Side-chain swaps in a minibinder against an immunity protein 63 domain

A loop tyrosine, separated from a second tyrosine by a single glycine, is the landmark of this site on a bacterial immunity protein 63 domain-containing protein. Nearby helices add a mix of greasy and charged side chains. Nobody has made or assayed these binders, so every structure and outcome here is computed.

The target: MIFNYNDIQEMIFSYASKIGLHNSEVFLNTSASDYGYPYIEIKNNFYHLVVSERGKEVYRYTTKNIDELLYEFFSMKISTMSIKYELEHRVENQDSRRIIFSRRIYLMSAMNPEWGEKMKREVSYILSKNPYNDIS

The starting 88-residue minibinder: MALFLPKNLTFETLLVYVRAIYKNPEKAKRGLKSRMSENGEFSDYPEKRKKKIIELLEELKKEYGKPLSEEELKKLVKEILDEVLKEQ

This is the structural model for those sequences.
């Protein structure tokens, strides 16, 4: 079963409310913009999350699973939220990723506990390659 | 696996930094530069574009602290990105 755009929008509103985002902050984009805002396409019975930059596609995520689509959508949405949070709560002589990653995990968990656990695994993978470095 | 992709300095992300730079320029610019570096989230963003963004932000140094509206900030970020994208 493939949900339509209205169904997806309502699901997004529901999740977004759990992290304090008003509906006006999470309206779906359904076509490309000049500035690379992500948009959602439903095409050939797949969901697509797409980023285009001045007419050039730079990212496409494709899935039949609505939960995977929504996770990917919010992974992008919470990036700016987490960066903003870190800039407002910055700790000197600490790797900024400590606050950013903690905030990302917190926001995902608040929307969906399983998304929180998935984000923890993604963070762990990143840190296994690039451990925290508090000297900067 | 969605490793916080895409690793672009999108309009929305740059807007967050520019807004913060107008409030606390040295701290926010340092944060942006750190994420552009080898181990940062934006390390894969094109080097010419990173350099141009920093250059344009330095040219705006005299304007920091000015109380810009959200619409003025958006216009500024649009101008920065338009200029950056010319230099492919």
């Amino acid at each position: 079963m493939i949900f339509n755009y209205n169904d997806i929008q309502e699901m997004i509103f529901s999740y977004a409310s759990k992290i304090g985002l008003h509906n006006s902050e999470v309206f779906l984009n359904t076509s490309a913009s000049d500035y690379g805002y992500p948009y959602i396409e439903i095409k050939n019975n797949f969901y697509h999350l797409v980023v285009s930059e001045r007419g050039k596609e730079v990212y496409r995520y494709t899935t039949k699973n609505i939960d995977e689509l929504l996770y990917e959508f919010f992974s992008m949405k919470i990036s700016t939220m987490s960066i903003k949070y870190e800039l407002e709560h910055r700790v000197e002589n600490q790797d900024s990723r400590r606050i950013i990653f903690s905030r990302r995990i917190y926001l995902m968990s608040a929307m969906n506990p399983e998304w929180g656990e998935k984000m923890k695994r993604e963070v762990s993978y990143i840190l296994s390659k690039n451990p925290y470095n508090d000297i900067s | 696996m969605a490793l916080f992709l895409p690793k672009n300095l999108t309009f929305e992300t740059l807007l967050v930094y520019v807004r913060a730079i107008y409030k606390n320029p040295e701290k926010a610019k340092r944060g942006l530069k750190s994420r552009m570096s080898e181990n940062g989230e934006f390390s894969d963003y094109p080097e010419k574009r990173k350099k141009k963004i920093i250059e344009l932000l330095e040219e705006l140094k005299k304007e920091y602290g000015k109380p810009l509206s959200e619409e003025e900030l958006k216009k500024l970020v649009k101008e920065i990105l338009d200029e950056v994208l010319k230099e492919q």

Each design applies its swaps to the best binder so far, the working design, and is compared with it.

The p.Arg35Glu design is predicted to bind about as tightly as the starting binder. Arg35, in the binder's second helix, forms a salt bridge with target Glu86, hydrogen-bonds to Ser96 and rests on Ile100, but sits near the like charge of Arg90. Glutamate only grazes Ser96 and Ile100. Lost attraction and relieved repulsion may roughly cancel. The swap is not kept.

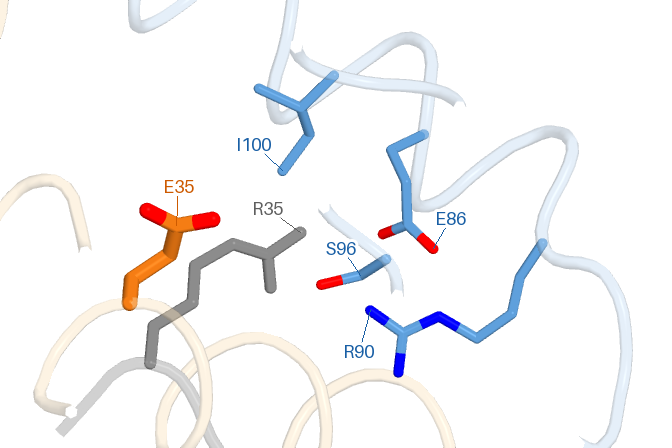
Binder p.Arg35Glu near target Glu86, Arg90, Ser96 and Ile100, with the old side chain gray, the new one orange and target residues blue. In every panel, a dashed line is a polar contact in that particular model; the discussion ignores those that don't recur across predictions.

With p.Phe11Tyr, modelled binding stays about level. Phe11, in the binder's first helix, lies against target Tyr35 and Tyr37. Tyrosine keeps only Tyr37, and its hydroxyl finds no target partner, so phenylalanine stays.

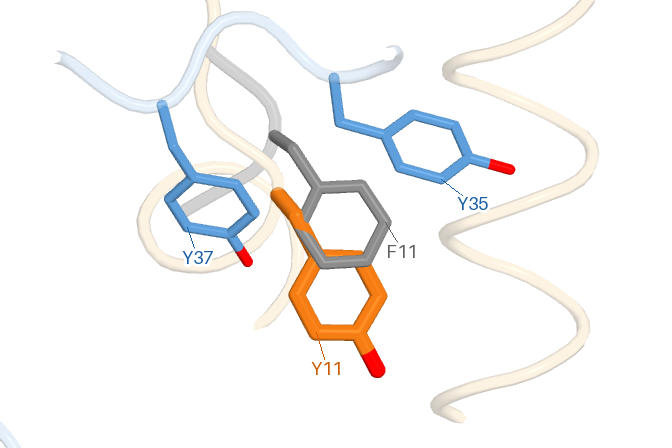
Binder p.Phe11Tyr beside target Tyr35 and Tyr37.

The p.Ala28Ser form is expected to grip about as tightly. Neither side chain at this second-helix position holds a steady target contact, and gains and losses elsewhere seem to balance. Alanine stays.

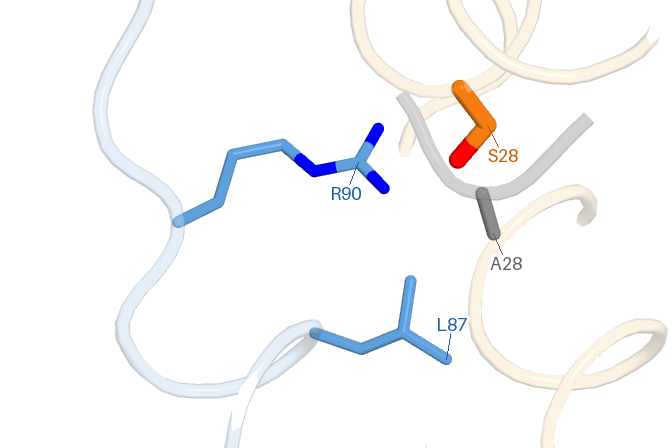
Binder p.Ala28Ser near target Leu87 and Arg90.

The p.Tyr17Arg design is a far weaker predicted binder. The first-helix tyrosine covers target Ile83 and Leu87, whereas arginine leaves the complex without a reliable placement. A charge is probably a poor substitute for a ring on this hydrophobic patch, and the swap is dropped.

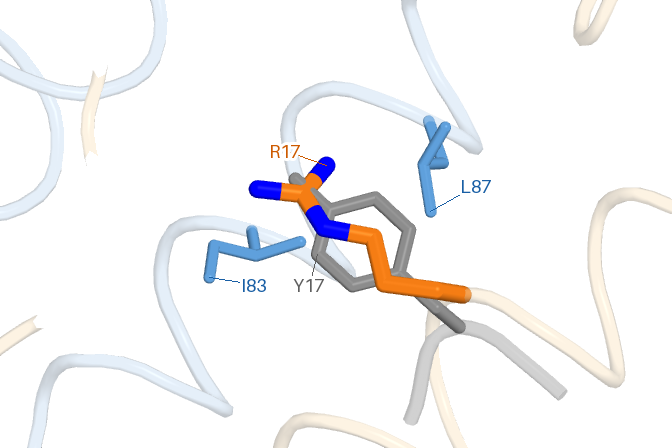
Binder p.Tyr17Arg at target Ile83 and Leu87.

Modelling suggests that p.Leu3Ala + p.Glu12Arg retains its affinity. In the binder's N-terminal loop, Leu3 touches target Ile126, while alanine just brushes Glu72. In the first helix, Arg12 meets target Tyr37 as glutamate does, but brings a positive charge near Lys77. Neither is kept.

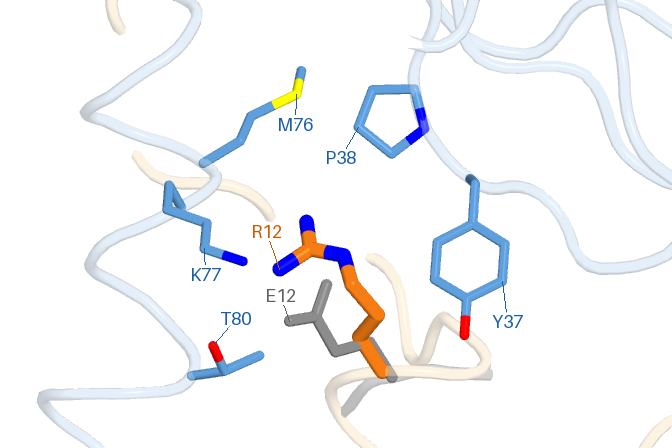
Binder p.Glu12Arg near target Tyr37, Lys77 and Thr80.

Computed binding for p.Leu81Ile parallels the working design. Leu81, in the binder's fourth helix, only skims target Tyr35, and isoleucine has no lasting contact. There is apparently little to lose here, and leucine stays.

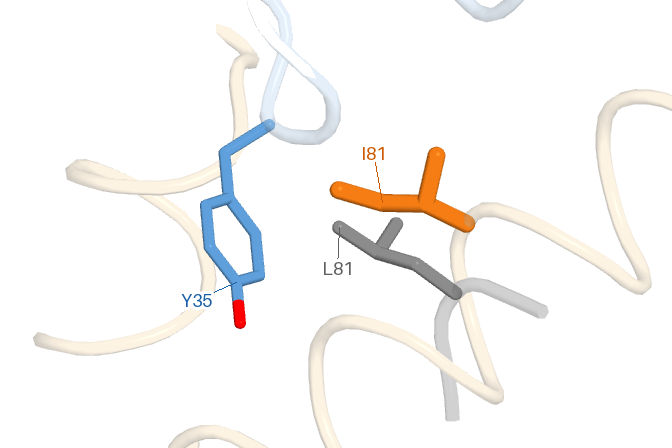
Binder p.Leu81Ile near target Tyr35.

The p.Glu12Pro + p.Gly31Ala design is predicted to bind more tightly, and becomes the working design. Proline keeps the contact with target Tyr37. In the second helix, Gly31 skims target Arg90, and alanine lightly touches Leu87 as well. Such small changes explain little. Proline is tolerated near helix starts and alanine favors helices more than glycine does, so a steadier backbone may help, but neither swap can be credited alone.

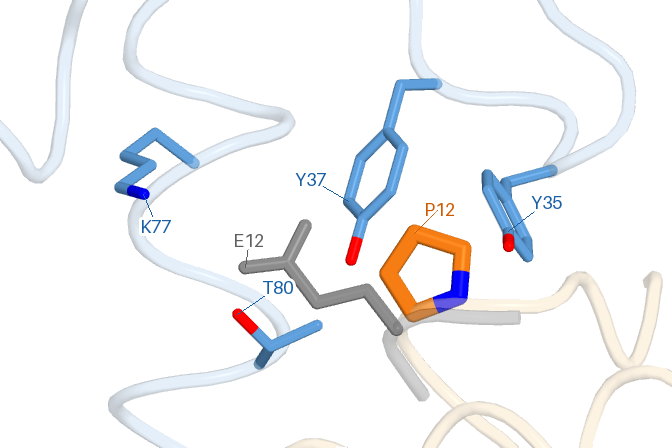
Binder p.Glu12Pro near target Tyr35, Tyr37, Lys77 and Thr80.

After p.Val16Met + p.Ala20Gly, modelled binding falls sharply. Both lie in the first helix, where Val16 nestles against target Thr80, Ile83 and Lys84, and Ala20 grazes Leu87. The variant finds no dependable binding position. Methionine may crowd the interface, glycine may loosen the helix, or both. The pair is dropped.

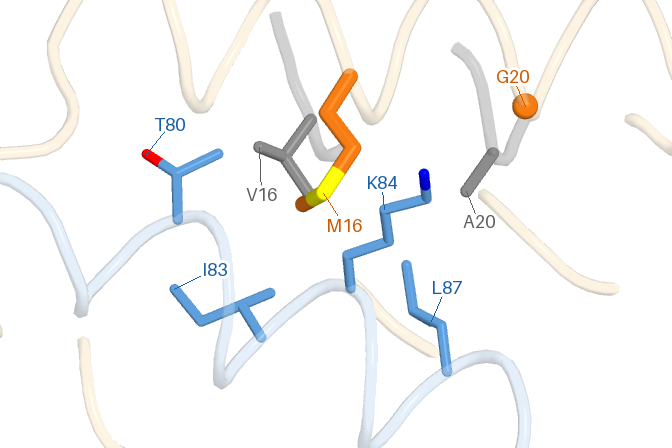
Binder p.Val16Met + p.Ala20Gly near target Thr80, Ile83, Lys84 and Leu87.

The p.Phe4Trp + p.Pro12Leu form is expected to grip less tightly. Phe4, in the N-terminal loop, touches target Arg104, Met119 and Ile126, with a backbone hydrogen bond to Arg104. Tryptophan moves to Ser75, Met76 and Ser79. Leu12 still meets target Tyr37, but binder Phe11 no longer does. The displaced ring or the missing proline could be responsible, and neither swap is kept.

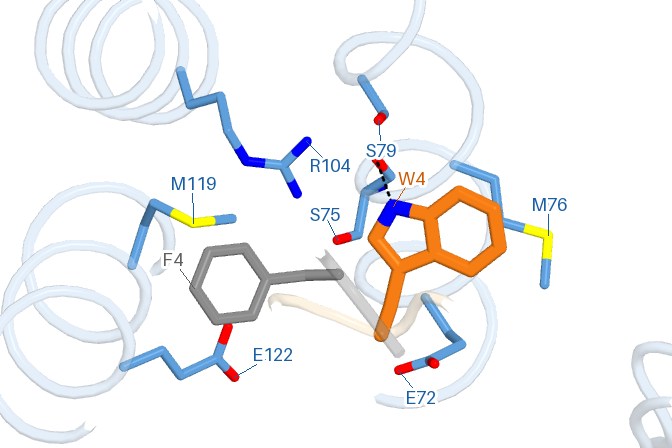
Binder p.Phe4Trp near target Ser75, Met76, Ser79, Arg104 and Met119.

The p.Phe4Leu + p.Ala20Val design is a weaker predicted binder. Leucine keeps the phenylalanine's contacts and adds target Glu122 and Val123, while valine presses more fully on Leu87. That does not explain a decline, though binder Val16 loses target Ile83 and binder Glu41 loses Arg97. Branched valine may suit the helix poorly. Both are dropped.

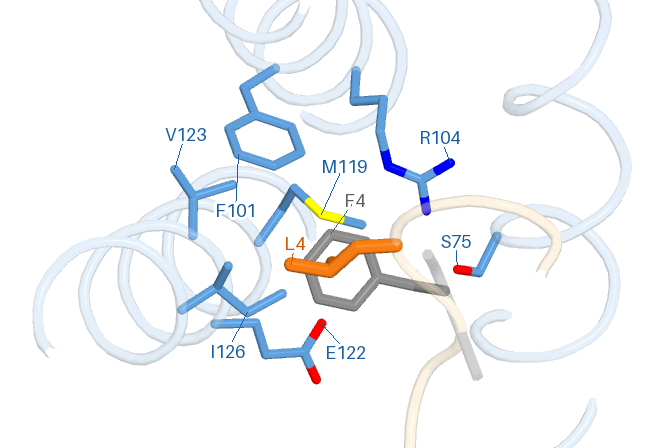
Binder p.Phe4Leu near target Arg104, Met119, Glu122, Val123 and Ile126.

Modelling suggests that p.Lys78Arg leaves affinity about unchanged. Either side chain at this fourth-helix position leans on target Tyr35, and arginine also approaches the like charge of Arg54 at no evident cost. Lysine stays.

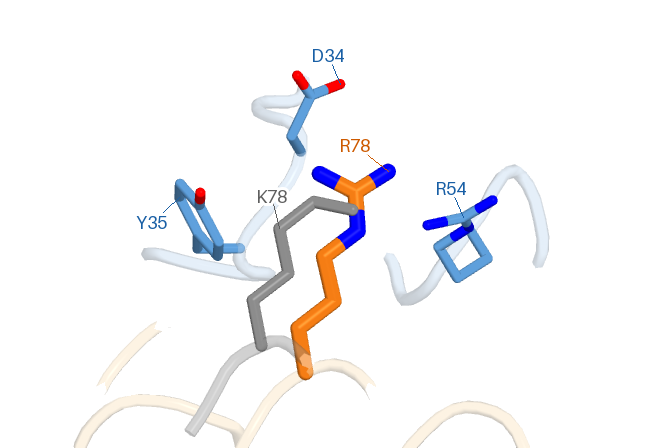
Binder p.Lys78Arg near target Asp34, Tyr35 and Arg54.

Computed binding for p.Phe11Leu falls short of the working design. Leucine holds target Tyr37 but loses Tyr35. Tyrosine gives up the same contact without penalty, albeit in the starting binder, so the missing aromatic ring is the likelier cause. Phenylalanine stays.

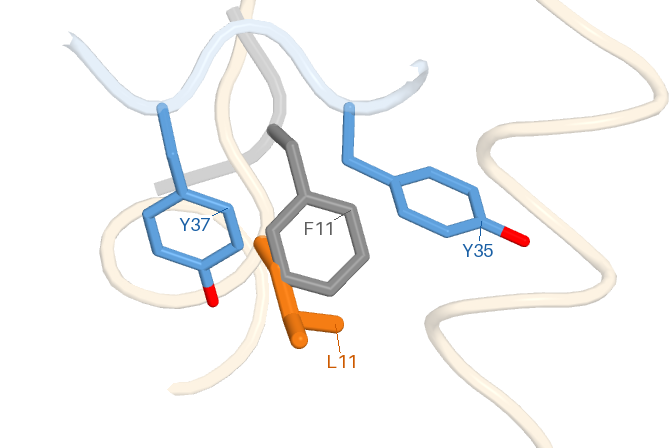
Binder p.Phe11Leu beside target Tyr35 and Tyr37.

The p.Lys78Glu design is predicted to bind about as tightly, and is not kept. Glutamate also leans on target Tyr35. With lysine, arginine and glutamate all comparable, this contact probably relies on the carbon stem more than the charge.

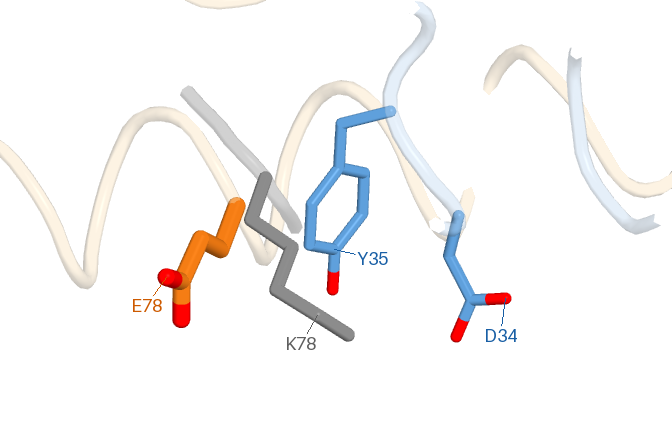
Binder p.Lys78Glu near target Asp34 and Tyr35.

With p.Arg35Gln, modelled binding improves, and the swap joins the working design. Glutamine gives up the salt bridge to target Glu86 but keeps the Ser96 hydrogen bond and avoids repelling Arg90. Near both an acid and a base, a neutral polar group plausibly fits better than either charge. Elsewhere, binder Thr13 gains a hydrogen bond to target Thr80, and binder Glu41 and Phe42 reach Ile100 and Ile83, respectively, while a few other contacts lapse.

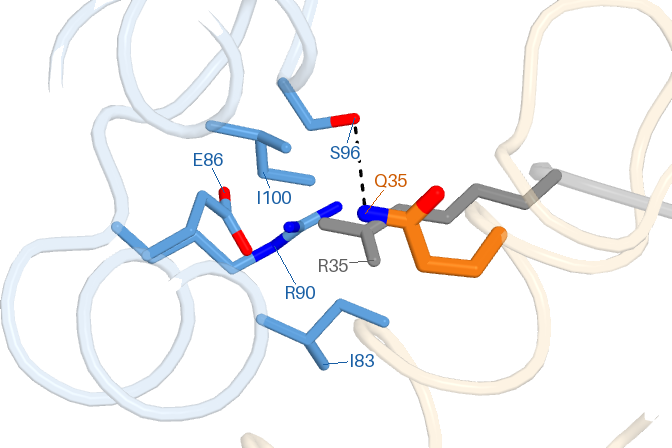
Binder p.Arg35Gln near target Ile83, Glu86, Arg90, Ser96 and Ile100.

The p.Leu81Tyr form is expected to grip far more tightly, and becomes the working design. Leucine by now rests on target Tyr35, and tyrosine does too while adding a hydrogen bond to that residue's backbone. Binder Asp82 lets go of Tyr35, but binder Phe11 regains it and binder Lys78 reaches target Asp34. A ring with a polar tip seems to anchor this loop as leucine and isoleucine cannot.

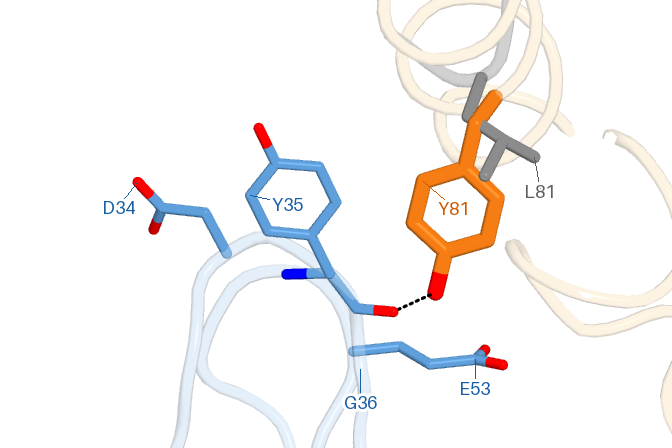
Binder p.Leu81Tyr near target Asp34, Tyr35, Gly36 and Glu53.

The p.Tyr81Phe design is a weaker predicted binder. The ring still lies on target Tyr35, but the backbone hydrogen bond disappears, as does binder Lys78's contact with Asp34. Only the hydroxyl differs, which argues that it contributes. Tyrosine stays.

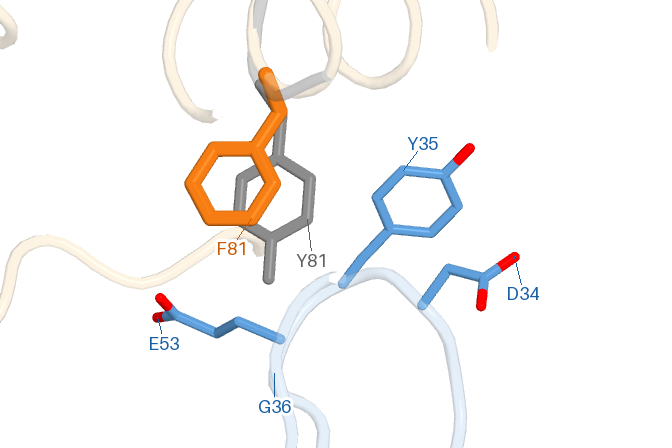
Binder p.Tyr81Phe near target Asp34, Tyr35, Gly36 and Glu53.

Modelling suggests that p.Lys86Ile loses a great deal of affinity. Both side chains, late in the fourth helix, merely brush target Arg54, so the contacts do not account for the loss. Lysine stays.

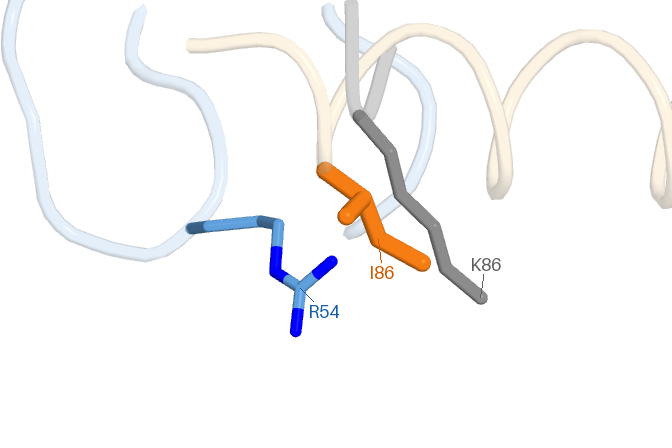
Binder p.Lys86Ile near target Arg54.

Computed binding for p.Leu3Tyr + p.Ala20Gly falls far below the working design. Tyrosine trades Leu3's contacts with target Glu122 and Ile126 for Tyr125, and glycine loses the light touch on Leu87. Binder Thr13, Glu41 and Lys78 also shed contacts. Both designs containing Gly20 fare very badly, which casts suspicion on it without isolating it. The pair is dropped.

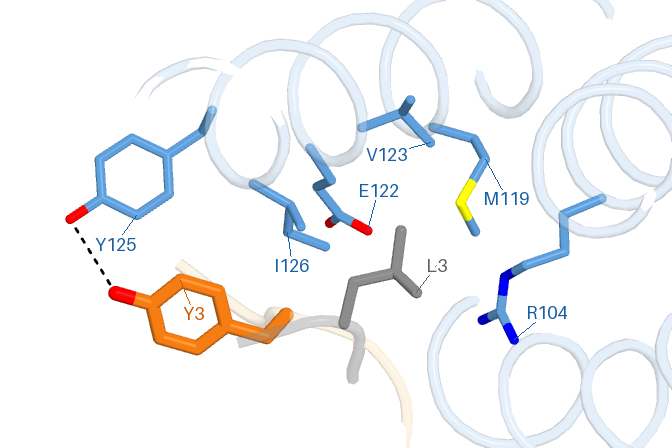
Binder p.Leu3Tyr near target Glu122, Tyr125 and Ile126.

The best design overall carries p.Glu12Pro + p.Gly31Ala + p.Arg35Gln + p.Leu81Tyr. It is predicted to bind far better than the starting binder, with a confidently modelled interface.

Its sequence: MALFLPKNLTFPTLLVYVRAIYKNPEKAKRALKSQMSENGEFSDYPEKRKKKIIELLEELKKEYGKPLSEEELKKLVKEIYDEVLKEQ

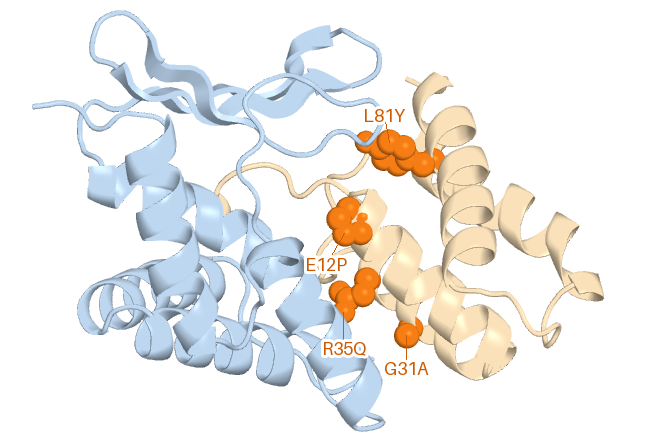
The final complex, with the target pale blue, the binder pale orange and side chains that differ from the start as orange spheres.

So what does this target want? At its Tyr35 and Tyr37 loop, the predictions favor an aromatic ring at binder position 11 and, most clearly, tyrosine at 81, which both touches Tyr35 and hydrogen-bonds to its backbone. Charge at binder position 78 seems to matter little. Along target Thr80, Ile83, Lys84 and Leu87, they favor keeping the first helix's Thr13, Val16 and Tyr17, with small Ala20 beside them. Near target Glu86, Arg90 and Ser96, binder position 35 does best with neutral, hydrogen-bonding glutamine. Binder Pro12 and Ala31 are favored as a pair. Binder Arg49's salt bridge to target Glu53 persists, though no swap probes it.

The predictions argue against arginine at binder position 17, leucine at 11, removing the hydroxyl at 81, and isoleucine at 86. Glycine or valine at 20, methionine at 16, tyrosine at 3 and replacements for Phe4 also deserve caution, although each appears only alongside another swap.